Scientist: The target is a molecular chaperone from Vibrio: MMTQPSQFTQHDQSIGQQDNGNMHHQEHNGLANQEQGALLSDAQLLEQFREIQKIEAASSNKLIELQTRLSESEKRMKQLTQIAKEKYGVQSLKELKELLANNQAHNQQVIPQAYQKAINIRDNIRSIEQKIGQ

The starting minibinder is: MLEEFKKFFSKGDKKNLSAEEIKFLIDLIKEIFKEMSKVMKILIATGAFNLTDGDSSIMRFFDEVKDEFGL

Predicted structure:
């Protein structure tokens, strides 16, 4: 019954048979109740409506920002991939990883040998300088 | 002796510099991939990103990079 009494014609259902000279219906209209499940005032509803508009605008701007960041990140990634192809002659990022591993392995083989040779040269020069200085 | 000294170091320097450049490039690509992943997760969760069919060329590109890096 309450579902359709649009108003005060009002299938005031509980009332026909009760002592319902009932003014209490108006009490609900005047309440400035802040708790959940209670009626909000017109001022509180207006404030919530304004807050909703601000939240929606801010959320929309944030989504646009995120979509822009995603597009820019894709462009940067494609540019870096193209640089890899042009500079290192690879056709994929997998090949780039393999090239790195190969170059690292080569450096591990060659650099310690070069270092030891450089040390030996330095020590020989120092030894020769000591002998001449005497 | 000085010429042999220069030749010896030149071999090592070229491979070492290339390895450092390649590693930097790979690390940069991984950081961008992580950023894309974070943003895509948010857009998917909010319903702001459509993952159906070819309208999502960014998603296909992201998946290609993921597969190539084993991520």
């Amino acid at each position: 019954m309450m579902t359709q009494p649009s108003q005060f014609t009002q299938h005031d259902q509980s009332i026909g048979q009760q002592d319902n000279g009932n003014m209490h219906h108006q009490e609900h209209n005047g309440l400035a109740n802040q708790e959940q499940g209670a009626l909000l005032s017109d001022a509180q509803l207006l404030e919530q409506f304004r807050e909703i508009q601000k939240i929606e605008a801010a959320s929309s701007n944030k989504l646009i920002e995120l979509q822009t960041r995603l597009s820019e990140s894709e462009k940067r990634m494609k540019q870096l991939t193209q640089i890899a192809k042009e500079k290192y002659g690879v056709q994929s990022l997998k090949e780039l990883k393999e090239l790195l591993a190969n170059n690292q392995a080569h450096n591990q083989q060659v650099i310690p040998q070069a270092y030891q040779k450089a040390i030996n040269i330095r020590d020989n020069i120092r030894s020769i300088e000591q002998k001449i200085g005497q | 002796m000085l010429e042999e000294f220069k030749k010896f170091f030149s071999k090592g320097d070229k491979k070492n510099l290339s390895a450092e450049e390649i590693k930097f490039l790979i690390d940069l690509i991984k950081e961008i991939f992580k950023e894309m992943s974070k943003v895509m997760k948010i857009l998917i969760a909010t319903g702001a990103f459509n993952l159906t069919d070819g309208d999502s060329s960014i998603m296909r590109f992201f998946d290609e990079v993921k597969d190539e890096f084993g991520l």

All structures and binding outcomes here are computed by a model, with nothing measured at the bench.

What do I26L and S57K do to the binder?

Colleague: They leave it about as likely to bind, by the model, so neither is kept. In helix 2, L26 meets the target's L96, K97 and L100 just as isoleucine does. In helix 3, S57 only grazes target E74, and lysine finds no lasting partner.

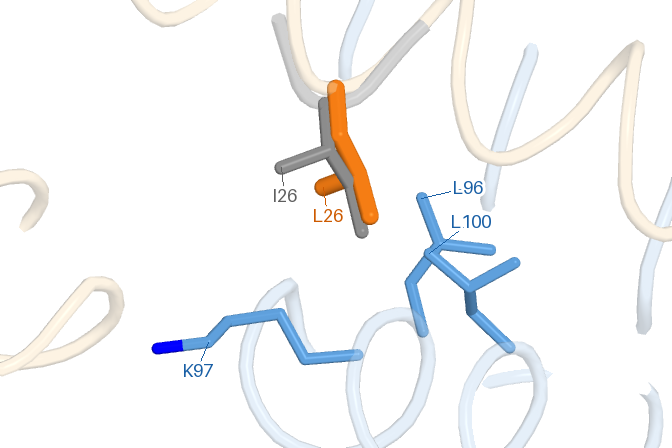
I26L beside target L96, K97 and L100, with the old side chain gray, the new one orange and target residues blue. In every panel, a dashed line is a polar contact in that particular model; only those that persist from model to model count as bonds in the text.

Scientist: What about N16L with F61V?

Colleague: The model finds this variant more likely to bind, and it becomes the current lead. L16 keeps contact with target I111 but loses a backbone hydrogen bond to N107. The smaller V61 still reaches target E74, M77 and K78, while binder S57 gains hydrogen bonds to E74 and K78. Removing the ring may let helix 3 settle closer, though neither mutation is tested alone.

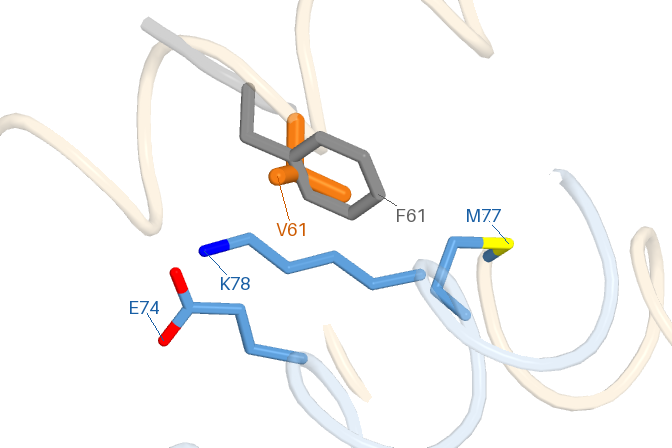
F61V with target E74, M77 and K78.

Scientist: And L28Y, I58M and E68R on that lead?

Colleague: Predicted binding becomes far less likely. Y28 stays against target L80, while M58 keeps target L70 but loses E74. Binder E68 touches target L93 and hydrogen-bonds to its backbone; arginine lies against T81 and Q91 instead. Losing that anchor may matter, but the mutations can't be separated.

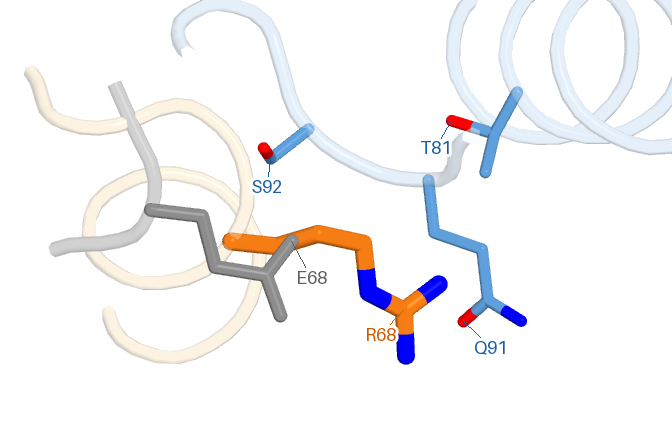
E68R with target T81, Q91 and S92, the old binder overlaid on the new pose.

Scientist: How do L16V, F33L and S57V fare?

Colleague: That variant is much less likely to bind, by the model. V16 touches target N107 as well as I111, and L33 meets target M77 more fully than phenylalanine. But V57 has no hydroxyl, so serine's hydrogen bonds to target E74 and K78 vanish, a plausible cost. Binder L43, T46 and F49 also lose contacts.

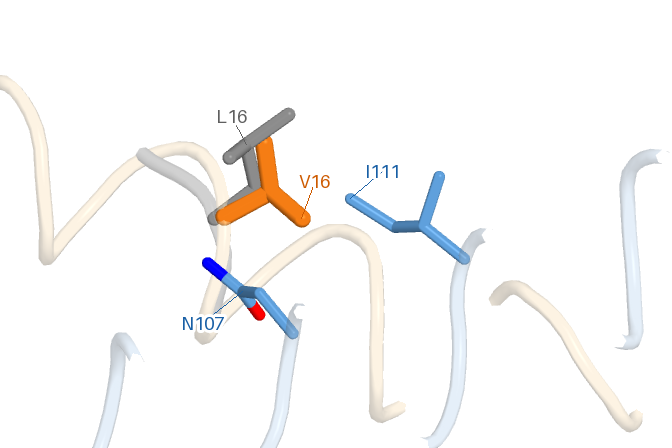
L16V with target N107 and I111.

Scientist: What happens with L28W and M36R?

Colleague: The modelled chance of binding falls sharply. The binder can't be placed reliably, so its new contacts are unknown. In the lead, L28 touches target L80, and M36 nestles among target L70, S73 and E74. Burying a charge there could be costly, as could tryptophan's bulk at 28.

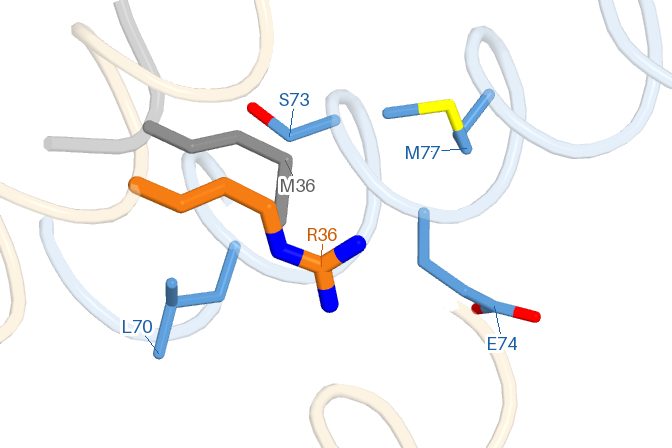
M36R with target L70, S73, E74 and M77.

Scientist: What about I32V, A48S and F69L?

Colleague: Binding is more likely, by the model, and all three join the current lead. V32 retains target S73, R76 and M77 with one carbon fewer. L69 retains target L93 and K97, adding a backbone hydrogen bond to K97. In the loop, S48 loosens from target L63 and loses a backbone hydrogen bond to Q67. Binder F5, M36 and V39 gain contacts, so the smaller side chains may improve the overall fit, though no one mutation can take the credit.

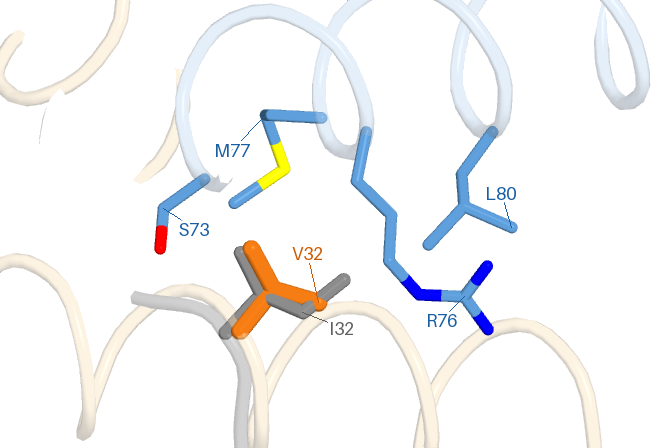
I32V with target S73, R76, M77 and L80.

Scientist: And L28G, I42D and S57Q?

Colleague: The model rates that far less likely to bind. G28 nearly loses target L80, and glycine tends to destabilize helices. D42 puts a charge against target L66, where isoleucine offers a hydrophobic match. Q57 loses serine's hydrogen bond to target E74. Any of these could contribute.

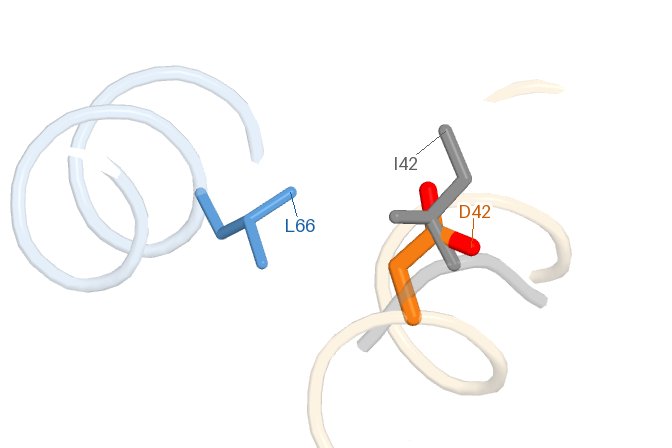
I42D with target L66.

Scientist: How does L28E with K30Y compare?

Colleague: It is predicted less likely to bind. E28 keeps target L80 and adds a salt bridge to R76. Y30 only brushes target K97, where lysine has no steady partner. Meanwhile, binder E68 loses its hydrogen bond to target L93, and binder L69 its packing against target K97, which may outweigh the new bridge.

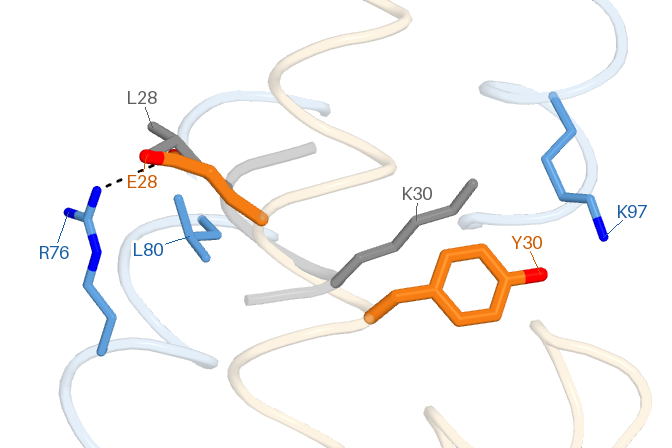
L28E and K30Y with target R76, L80 and K97.

Scientist: What do F5W, D13F and L69D do?

Colleague: They make binding far less likely in the model. In helix 1, W5 keeps target A118 but loses I121. F13 gives up the loop's hydrogen bond to target H106. D69 loses target L93 and scarcely reaches K97; a short, charged side chain probably suits that patch poorly, though all three sites lose something.

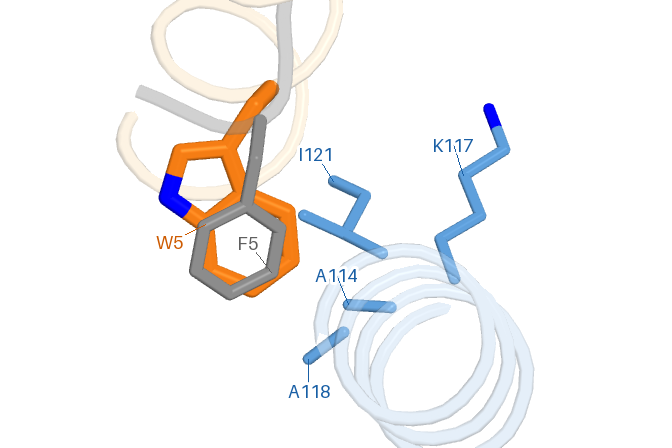
F5W with target A114, K117, A118 and I121.

Scientist: What if L28E comes with V65I?

Colleague: By the model, that pair is much less likely to bind. E28 again touches target L80 and bridges to R76. Binder V65 rests against target M77 and L93, whereas isoleucine only skims M77, and binder V61 and L69 lose contacts too. The extra carbon may disturb how helix 3 sits.

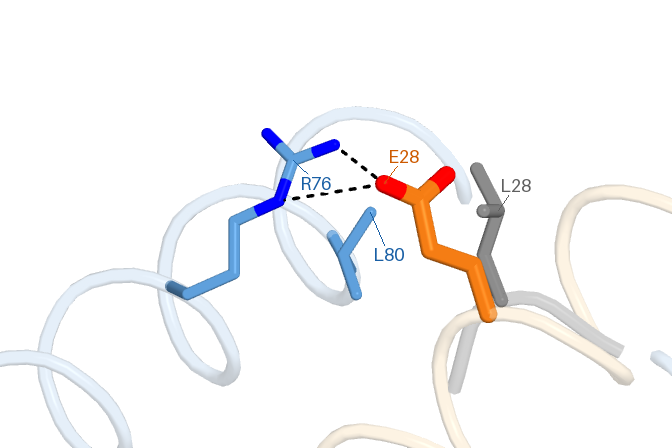
L28E with target R76 and L80.

Scientist: And M1L, S18T and V39L?

Colleague: The predicted likelihood hardly moves, so the lead stands. L1 still touches target I121, and T18 trades a hydrogen bond to target N103 for contact with Y88. L39 covers target L66, R69 and L70 as valine does, suggesting room for either hydrophobic side chain.

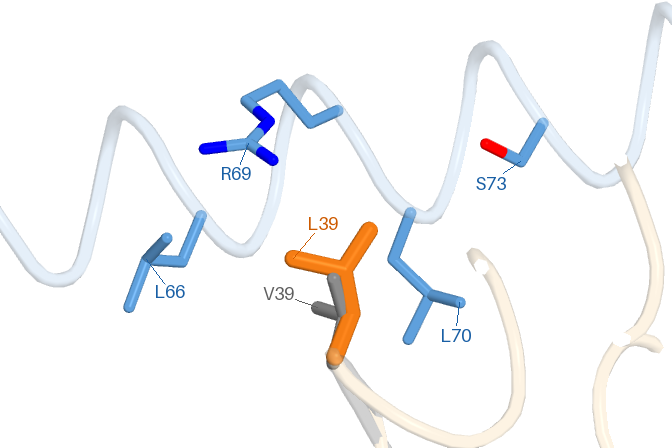
V39L with target L66, R69, L70 and S73.

Scientist: What about K15Y, K38L and E68T?

Colleague: This variant is less likely to bind, the model says. Y15 keeps target H106 but loses N103 and the backbone hydrogen bond to N107. L38 removes a positive charge near target R69, which ought to ease repulsion. T68 touches target L93 and K94, with a backbone hydrogen bond to K97 replacing glutamate's bond to L93. The losses may outweigh any relief at 38.

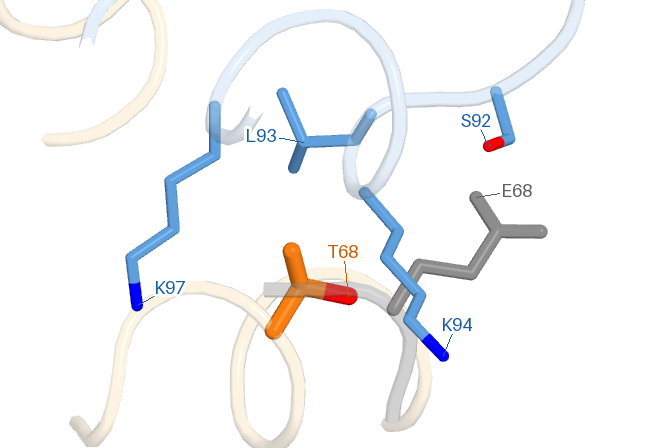
E68T with target S92, L93, K94 and K97.

Scientist: How does L28E fare with V61L?

Colleague: It comes out about level in the model and isn't kept. E28 again bridges to target R76. L61 adds target E74 to valine's M77 and K78, while binder S57 loses its hydrogen bond to E74. So E28 can be tolerated, which suggests that its earlier partners, K30Y and V65I, contribute to those declines.

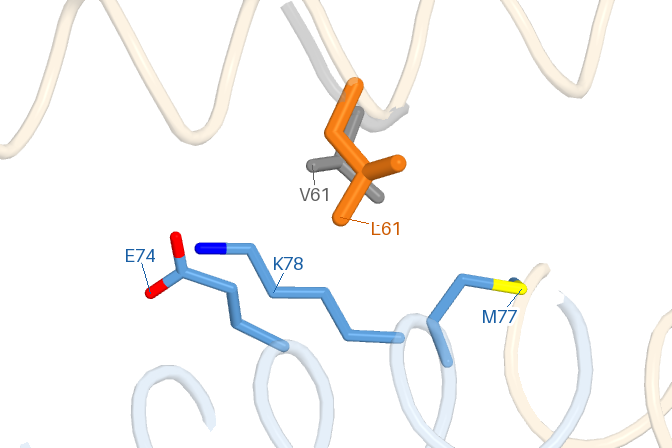
V61L with target E74, M77 and K78.

Scientist: And F5M, L16Y and E68I?

Colleague: Binding becomes far less likely, by the model. M5 loses the ring's contacts with target A118 and I121. Y16 leans on target N107, which leucine only grazes. I68 touches target L93 and K94, but its side chain cannot hydrogen-bond to L93's backbone. The losses at 5 and 68 are both plausible causes.

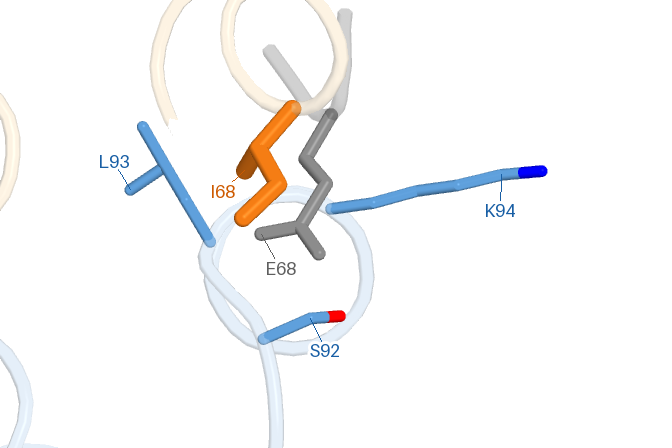
E68I with target S92, L93 and K94.

Scientist: What comes of L16M, V61L and V65T?

Colleague: The model sees little change in the chance of binding, and the lead stays. M16 meets target I111 more fully, and L61 again gains target E74 as binder S57 loses its bond there. T65 keeps target M77 but loses L93. Threonine is close to valine in size, so it may fit more easily than isoleucine.

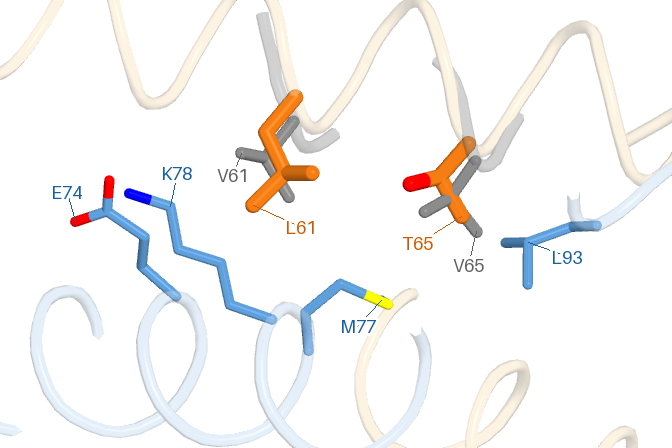
V61L and V65T with target E74, M77, K78 and L93.

Scientist: And K23D with V39L?

Colleague: It is about as likely to bind, by the model, so neither is carried forward. D23 still touches target L100 despite the reversed charge, and L39 keeps valine's partners. Binder L43, T46 and S48 gain contacts, yet these bring no predicted benefit.

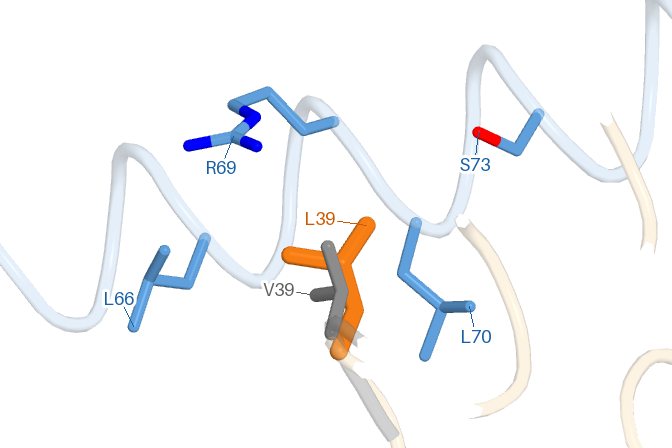
V39L with target L66, R69, L70 and S73.

Scientist: Which design is best overall?

Colleague: The one carrying N16L, I32V, A48S, F61V and F69L. The model finds it far more likely to bind than the start and is confident in its interface.

Its sequence is: MLEEFKKFFSKGDKKLLSAEEIKFLIDLIKEVFKEMSKVMKILIATGSFNLTDGDSSIMRVFDEVKDELGL

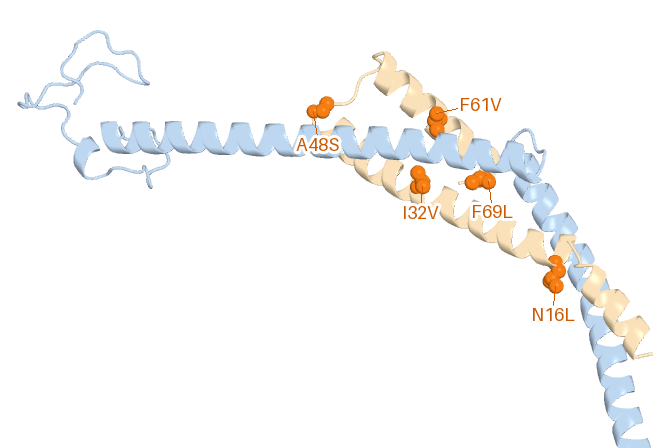
The final complex, with the target pale blue, the binder pale orange and side chains that differ from the start as orange spheres.

Scientist: So what does this target want from a binder?

Colleague: The predictions favor a long hydrophobic face on helix 2. Binder I22, L25, I26 and I29 cover the patch around target L80, L93, L96 and L100, while V32, M36, V39, I42 and L43 follow the target helix from M77 to L66. At the edges, binder E21 and E35 form salt bridges with target K87 and R69. Helix 1 lays phenylalanines 5, 8 and 9 along the stretch from target V110 to I121.

On helix 3, the favored designs have aliphatic residues at 58, 61 and 69 and something valine-sized at 65. Binder S57 hydrogen-bonds to target E74, although some variants lose that bond without penalty. Binder E68 holds the backbone of target L93, and every variant replacing it fares worse.

Because the mutations come in groups, the cautions are inferences. The predictions argue against charges at binder positions 36, 42 and 69, glycine or large aromatics at 28, extra bulk at 65, and replacing F5. They favor preserving the fit of the whole interface over adding a single salt bridge or contact.